A minibinder for a site-specific integrase from Enterobacterales

Target sequence: MNNPHLSMNITLVEQWLGLLVDLGRADATIKAYRRALAHYLHYCDEQSISPQAVRFEDFAGYIRPQLPGMKHPVASATLQLRISAIRLWYDFLHY

Starting binder sequence: MSREERRRRARRIYERLEREVDAGRVSPSLLLDIAVAILELKDDLPDLADEFERLFDRARRAS

Structure prediction before any mutation:
């Protein structure tokens, strides 16, 4: 990896997912969370956002376009999954 | 849960989140809570989903 922030955060995501595997979470759930966090981390990389120092406007810029009726809408279930994965990952980082 | 009960619950959630926005306690977690409310309500209670959408935009401006 040529970007140390992206590489470090991918490693941290895989550490978290490894914990979920050990706790018995379904493979489909693990794959869905991996995809969701990859989407978020690549956005952060493209926007030069450090996920460890993410600000309110950084989250707003990620979420707002995906809401219904916006420029880049996604299915409600997809966005809810992305939000859930992001929350759980940050919870892991603070423990 | 009945539709009336869901509406009352959504209103209580709205008022709690609105207090945070009005107090200037805007955070990424607050934004995500508002976004989830929009997504959960849009199909069944769109009038309330619209209120949460306006709250999202207000929180963004307050940040």
């Amino acid at each position: 990896m040529n970007n140390p922030h992206l590489s470090m955060n991918i490693t941290l995501v895989e550490q978290w997912l490894g914990l979920l595997v050990d706790l018995g979470r379904a493979d489909a759930t693990i794959k869905a969370y991996r995809r969701a966090l990859a989407h978020y981390l690549h956005y952060c990389d493209e926007q030069s956002i450090s996920p460890q120092a993410v600000r309110f406007e950084d989250f707003a810029g990620y979420i707002r376009p995906q809401l219904p009726g916006m420029k880049h809408p996604v299915a409600s279930a997809t966005l809810q999954l992305r939000i859930s994965a992001i929350r759980l990952w940050y919870d892991f980082l603070h423990y | 849960m009945s539709r009336e009960e869901r509406r009352r619950r959504a209103r209580r959630i709205y008022e709690r989140l609105e207090r945070e926005v009005d107090a200037g306690r805007v955070s990424p977690s607050l934004l995500l809570d508002i976004a989830v409310a929009i997504l959960e309500l849009k199909d069944d209670l769109p009038d309330l989903a619209d209120e949460f959408e306006r709250l999202f935009d207000r929180a963004r401006r307050a940040s």

All structures and binding effects described here are model predictions, and experiments might show something different.

Candidate 1. L32Q changes a leucine in the binder's second helix that rests against the target's I63, I83 and R87 and shares a backbone hydrogen bond with R87. The predicted effect on binding is strongly unfavorable. The variant cannot be placed on the target with confidence, so its contacts are unknown. One plausible reason is that glutamine is long enough to carry its polar amide in among the two isoleucines, whose side chains offer it no hydrogen bond.

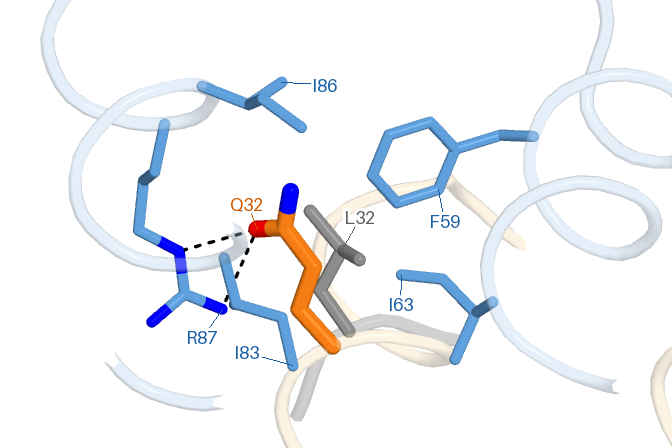
L32Q is shown with target F59, I63, I83, I86 and R87, with the old side chain in gray, the new one in orange and the target's residues in blue. In every panel, a dashed line is a polar contact in that particular model; the description keeps to bonds found in a majority of the models.

Candidate 2. D33G removes the side chain of the next binder residue, an aspartate that forms a salt bridge with target R87. If this mutation is made, binding is expected to be much poorer. No reliable bound arrangement emerges. Glycine gives up the charge pairing and also tends to destabilize a helix, and either could contribute.

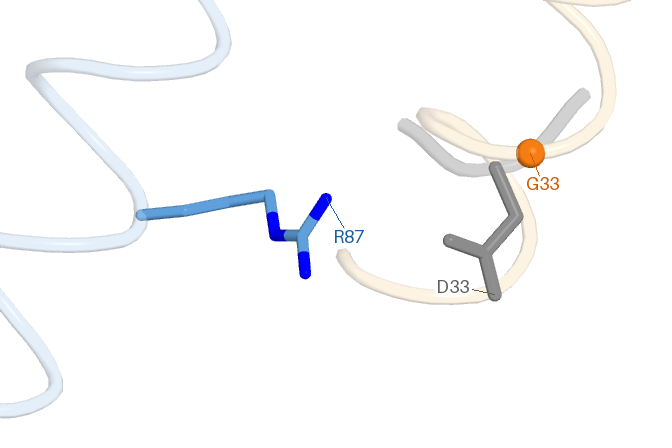
D33G is shown with target R87.

Candidate 3. S63F replaces the binder's C-terminal serine, which lies outside the helices and touches target F56. On this prediction, the mutation would make binding far weaker. The position of the variant on the target is uncertain. Two aromatic rings can pack well together, but there may be too little room here for a ring in place of a small serine.

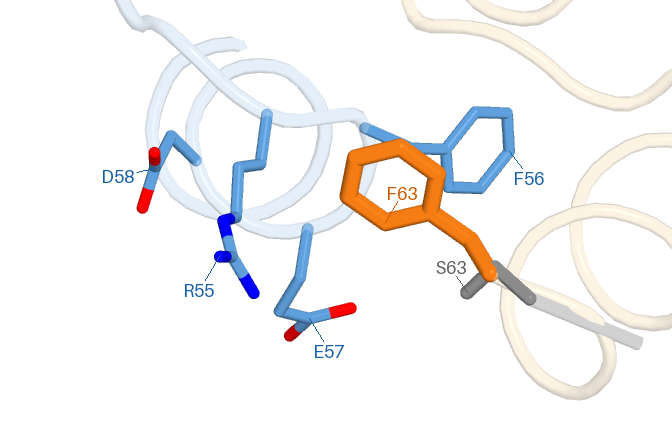
S63F is shown with target R55, F56, E57 and D58, with the variant laid onto the earlier design's pose.

Candidate 4. L32M/D33E changes both the binder leucine that contacts target I63, I83 and R87 and the aspartate that pairs with R87. With these mutations, the binder's predicted hold on the target loosens. Both are conservative, keeping a hydrophobic side chain at 32 and a negative charge at 33, yet the complex has no dependable geometry. This candidate alone cannot show which mutation is responsible.

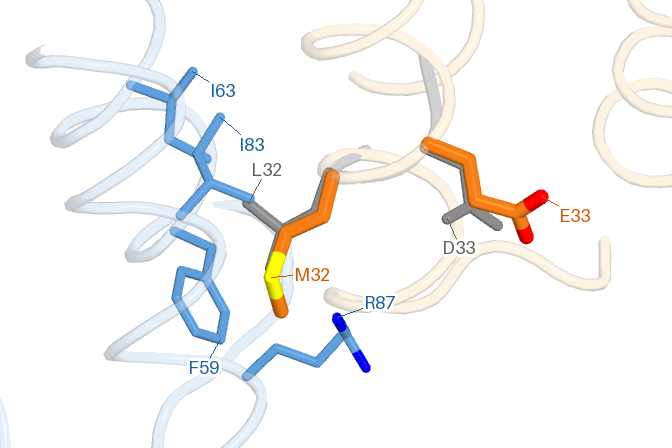
L32M/D33E is shown with target F59, I63, I83 and R87.

Candidate 5. D33E by itself lengthens the binder's salt-bridge partner for target R87 by one methylene group. The computed outcome is a decline in binding, again without a trustworthy placement. This mutation is therefore enough to account for the decline in candidate 4, which leaves the effect of methionine open. Charge alone evidently does not suffice at 33, and the shorter reach of aspartate may position the carboxylate better.

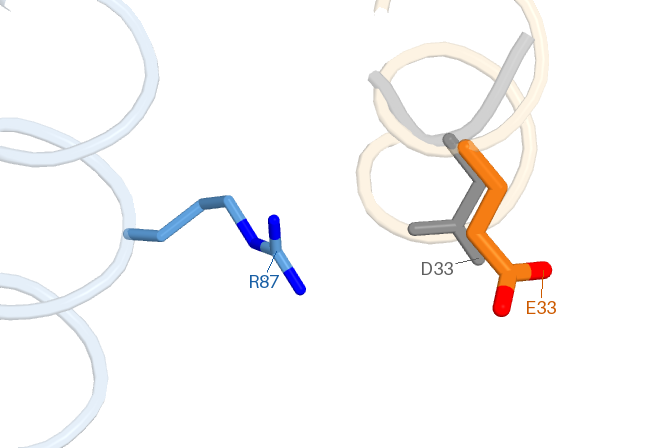
D33E is shown with target R87.

Candidate 6. D33V/L39A changes the same aspartate together with a leucine farther along the binder's second helix, which lies against target P68, S76, L79 and Q80. The modelled effect on binding is highly unfavorable, and the variant finds no convincing way to sit on the target. Valine cannot form a salt bridge, and alanine would leave much of the leucine's space empty. Their shares of the loss cannot be separated, although the other replacements of D33 make valine a likely contributor.

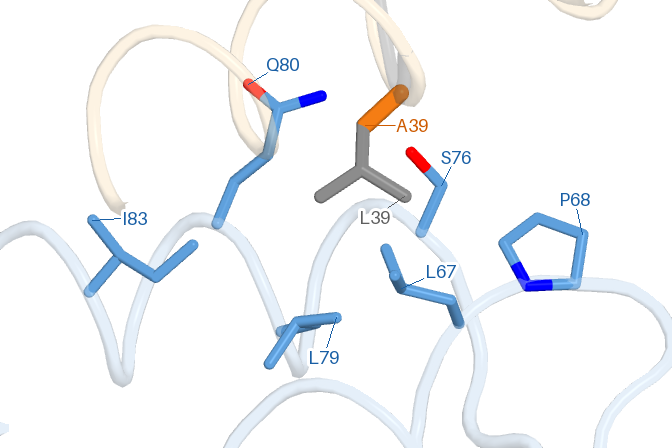
L39A, one of the two mutations, is shown with target L67, P68, S76, L79, Q80 and I83, with the variant laid onto the earlier design's pose.

Candidate 7. P28L replaces a proline at the beginning of the binder's second helix, where it contacts target F56 and F59. With this mutation, binding is predicted to be better. The leucine keeps the contact with F59 and gives up the one with F56, so the contacts alone do not explain the gain. A longer, more flexible hydrophobic side chain may fit against F59 more closely than the proline ring does. P28L is carried forward in the best design so far.

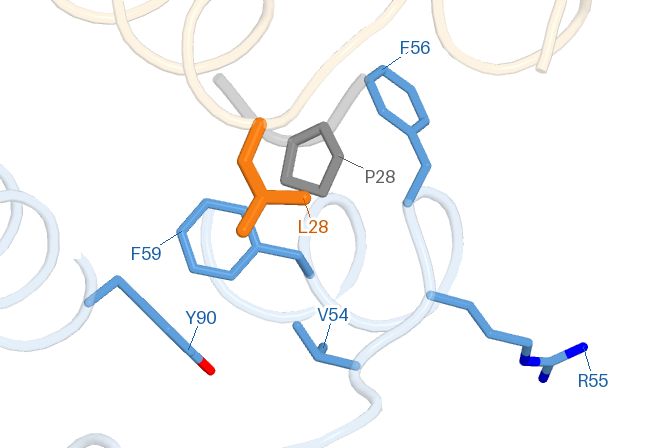
P28L is shown with target V54, R55, F56, F59 and Y90.

Candidate 8. L39V shortens the binder leucine that touches target P68, S76, L79 and Q80. On this prediction, binding would be much weaker. Valine still meets S76, L79 and Q80 but no longer reaches P68. The leucine seems to matter because it spans the gap between a target helix and the loop carrying P68, which alanine in candidate 6 would also be too short to do. Valine is also less suited to a helix, and the design keeps L39.

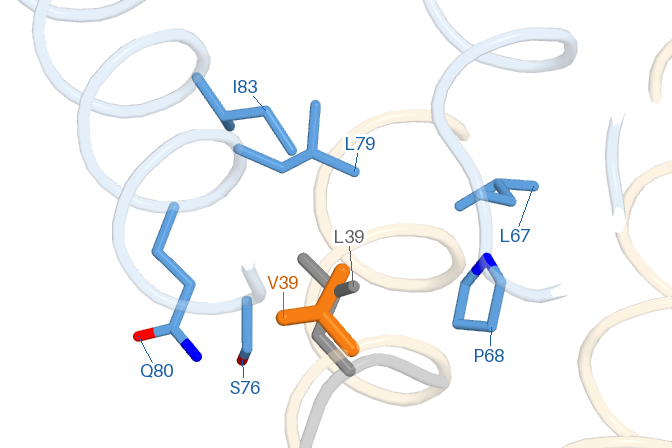
L39V is shown with target L67, P68, S76, L79, Q80 and I83.

Candidate 9. L31A trims a leucine in the binder's second helix that sits against target F56, F59 and A60. The binder's modelled grip on the target loosens. Alanine retains F56 and F59 but loses A60, and binder L32 loses target I63. New contacts appear, from binder L28 to target Y95 and from binder L30 and F56 to target F56. This rearrangement apparently does not make up for the hydrophobic bulk removed at 31.

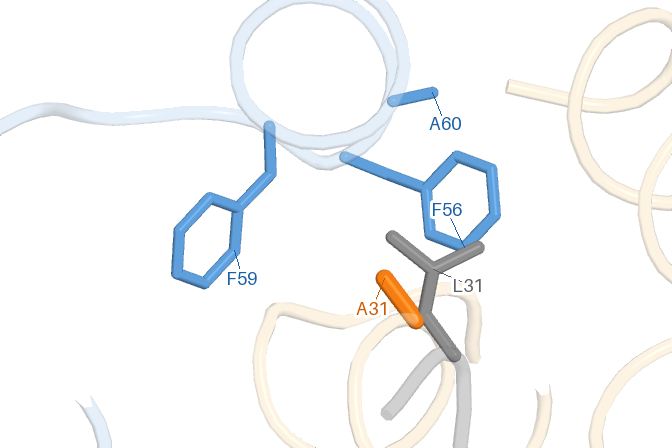
L31A is shown with target F56, F59 and A60.

Candidate 10. D57N neutralizes an aspartate in the binder's third helix that forms a salt bridge with target R64. The computed outcome is essentially no change in binding. Asparagine makes no lasting contact with the target, and the binder adopts a different pose. The salt bridge may be dispensable, but the new pose could also be compensating for its loss. D57 stays in the design.

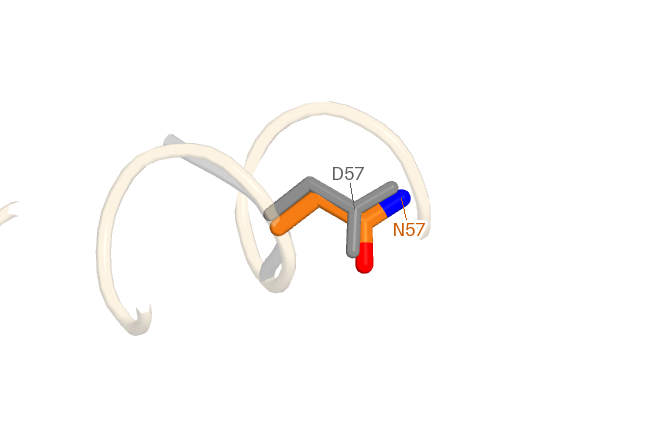
D57N is shown with the old binder laid onto the new pose, where no target residue is close enough to be drawn.

Candidate 11. L32V/V36F changes two residues a turn apart on the binder's second helix. In the best design so far, L32 touches target F59, I63, I83 and R87, while V36 touches I83. The predicted effect on binding is about neutral. The smaller V32 keeps only I83 and R87, the larger F36 meets Q80 as well as I83, and binder D33 loses its salt bridge with R87. Added packing at 36 may offset these losses, though neither mutation is tested alone, and neither is kept.

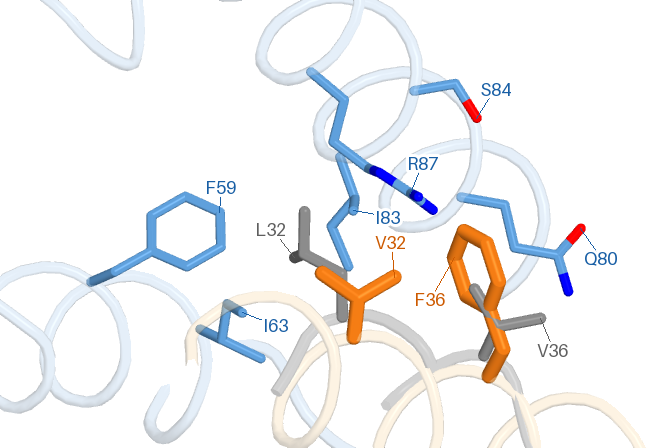
L32V/V36F is shown with target F59, I63, Q80, I83, S84 and R87.

Candidate 12. A59F enlarges an alanine in the binder's third helix that only grazes target F56. If this mutation is made, binding is expected to be far poorer. The new ring finds no stable contact on the target, and binder L31 loses its contact with target F56, although binder S29 gains a hydrogen bond to target R87. As in candidate 3, a phenylalanine near target F56 may crowd the surrounding packing.

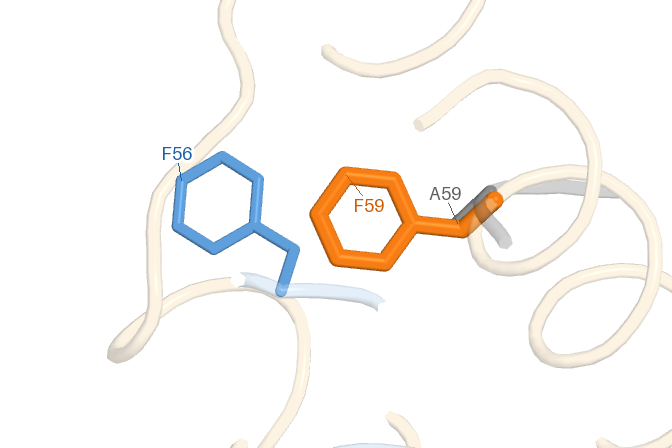
A59F is shown with target F56.

Candidate 13. V36E puts a negative charge in place of the binder valine that contacts target I83. On this prediction, the mutation would make binding stronger. Glutamate still lies against I83 and adds a salt bridge with target R87, while binder L31 loses its contact with target F59. The side chain probably suits this spot because its methylene groups can cover the isoleucine while its carboxylate joins binder D33 in pairing with the arginine. V36E joins P28L in the best design so far.

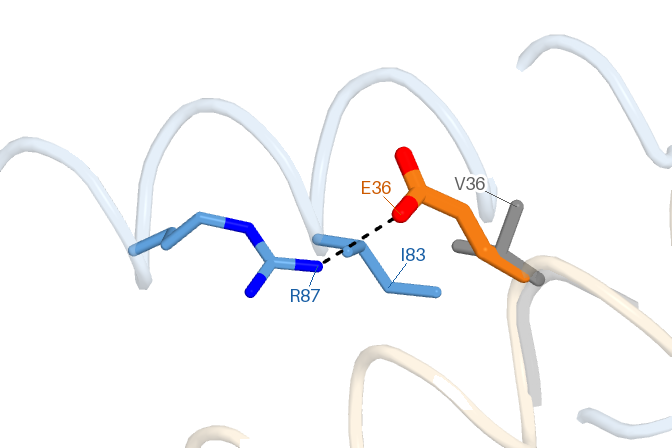
V36E is shown with target I83 and R87.

Candidate 14. L32Y introduces an aromatic ring where the binder's leucine meets target F59, I63, I83 and R87. With this mutation, the predicted hold on the target loosens. Tyrosine keeps F59, I83 and R87 but not I63. Binder L31 regains F59, while binder L28 loses the contacts it has by now made with target V54 and Y90. The rigid ring seems too bulky to fit without disturbing its neighbors, so the mutation is dropped.

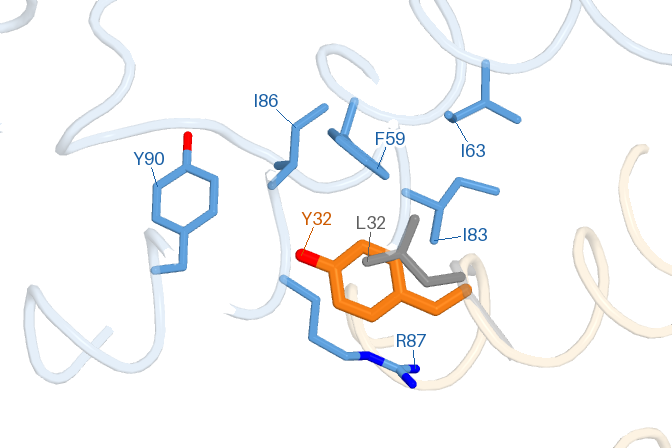
L32Y is shown with target F59, I63, I83, I86, R87 and Y90.

Candidate 15. I38R/D57N changes an isoleucine in the binder's second helix that rests on target L67 and P68, along with the aspartate that pairs with target R64. The computed outcome is a steep decline in binding, with no credible placement on the target. D57N alone made little difference on an earlier design, so suspicion falls on I38R, which would bring a charge to a nonpolar stretch of target loop. The two mutations could also act together, since both make the binder more positive near a target surface bearing arginines.

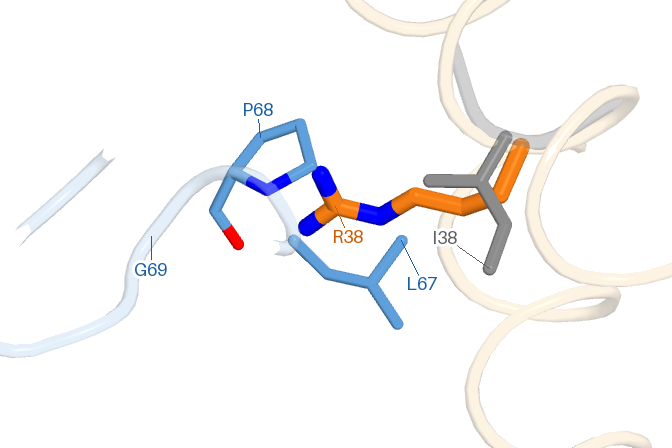
I38R, one of the two mutations, is shown with target L67, P68 and G69, with the variant laid onto the earlier design's pose.

Candidate 16. R60W replaces an arginine in the binder's third helix. In the best design so far, it touches target A60 and lies near the like charge of target R64, and its original salt bridge with target E57 is absent. The predicted effect on binding is favorable. Tryptophan spreads across target E57, A60, G61 and R64 and makes a hydrogen bond to the backbone of E57. It probably helps both by removing a repulsion and by covering the shallow helix surface left by the small A60 and G61. R60W is carried forward with P28L and V36E.

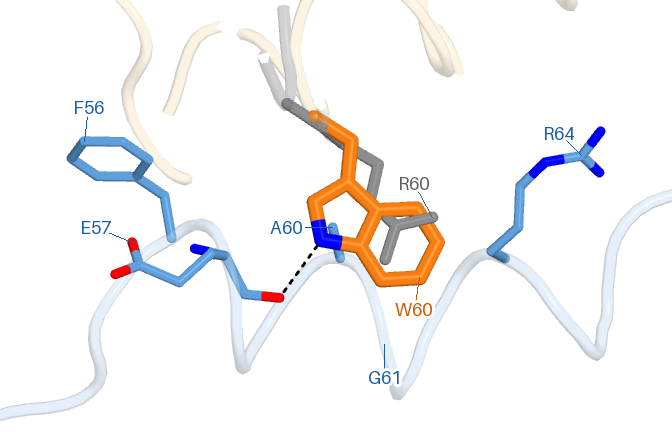
R60W is shown with target F56, E57, A60, G61 and R64.

Candidate 17. L32S puts a small polar residue in place of the binder leucine that contacts target F59, I63, I83 and R87. If this mutation is made, binding is expected to be comparable. Serine touches only R87, and binder F56 loses target L67, but binder S29 gains a hydrogen bond to R87 and binder S63 meets target E57. The contacts do not fully explain why so much packing can be spared. Serine may be too short to intrude on the nonpolar patch as glutamine could, and the mutations adopted since candidate 1 may make the interface more forgiving. L32 is retained.

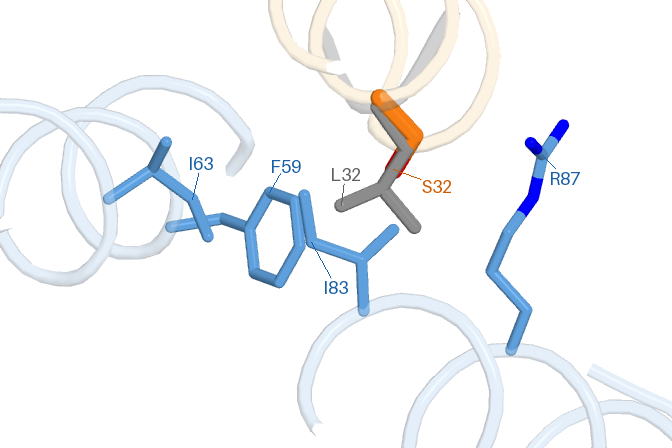
L32S is shown with target F59, I63, I83 and R87.

Candidate 18. V26Y/L32M changes a valine in the loop before the binder's second helix, which touches target F56, and the leucine that meets target F59, I63, I83 and R87. On this prediction, the pair would make binding much stronger. Y26 remains against F56, and M32 keeps F59, I83 and R87 while giving up I63. Binder L30 and A59 now also pack against target F56, and binder K42 loses a hydrogen bond to target S76. Fuller enclosure of target F56 is a plausible reason for the gain, and flexible methionine may accommodate it. Neither mutation is tested alone, so the credit belongs to the pair, and both are kept.

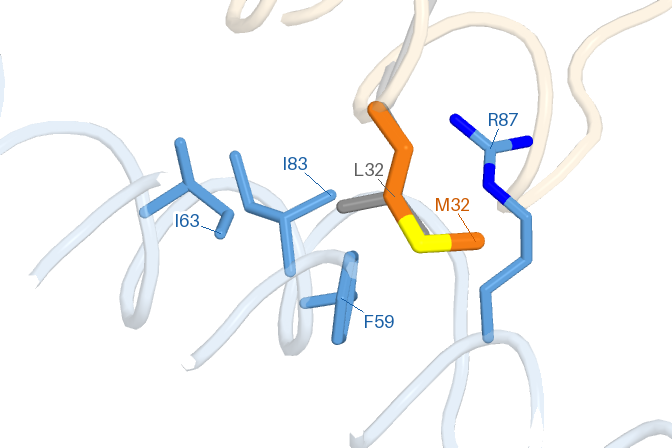
L32M, one of the two mutations, is shown with target F59, I63, I83 and R87.

The best design overall is V26Y/P28L/L32M/V36E/R60W. It is predicted to bind far better than the starting design, and its interface is modelled with confidence.

Final binder sequence: MSREERRRRARRIYERLEREVDAGRYSLSLLMDIAEAILELKDDLPDLADEFERLFDRAWRAS

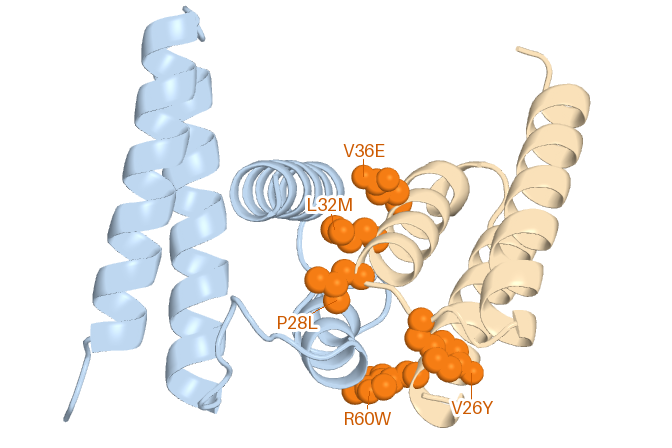
The whole final complex is shown with the target in pale blue, the binder in pale orange and the side chains that differ from the start as orange spheres.

The predictions favor a binder that surrounds target F56 and F59 with hydrophobic side chains. Binder Y26, L30, L31, A59 and S63 gather around F56, while L28, L31 and M32 cover F59, with L28 extending to target V54 and Y90. Leucine is preferred to proline at 28 and to alanine at 31. Positions 59 and 63 appear best left small, as phenylalanine at either sharply weakens predicted binding. Position 32 is less clear-cut: methionine works alongside Y26, and serine is tolerated in an improved design, but glutamine and tyrosine are disfavored where tested.

Around the target's arginines, the predictions favor acidic side chains of suitable length. Target R87 pairs with aspartate at binder 33, where even glutamate is a poor substitute, and with glutamate at 36, which also lies against target I83 and hydrogen-bonds to Q80. Target R64 pairs with binder E53 and D57, though D57 seems less essential. Nearby, binder F56 covers target A60, I63 and R64, and position 60 does better with tryptophan than with a positive charge.

At the target loop carrying L67 and P68, the predictions favor keeping binder I38 nonpolar, on the evidence of one double mutant, and keeping the full reach of leucine at 39. The changes to avoid are shortening L31 or L39, replacing D33, crowding positions 59 and 63, and probably adding positive charge beside this loop or target R64.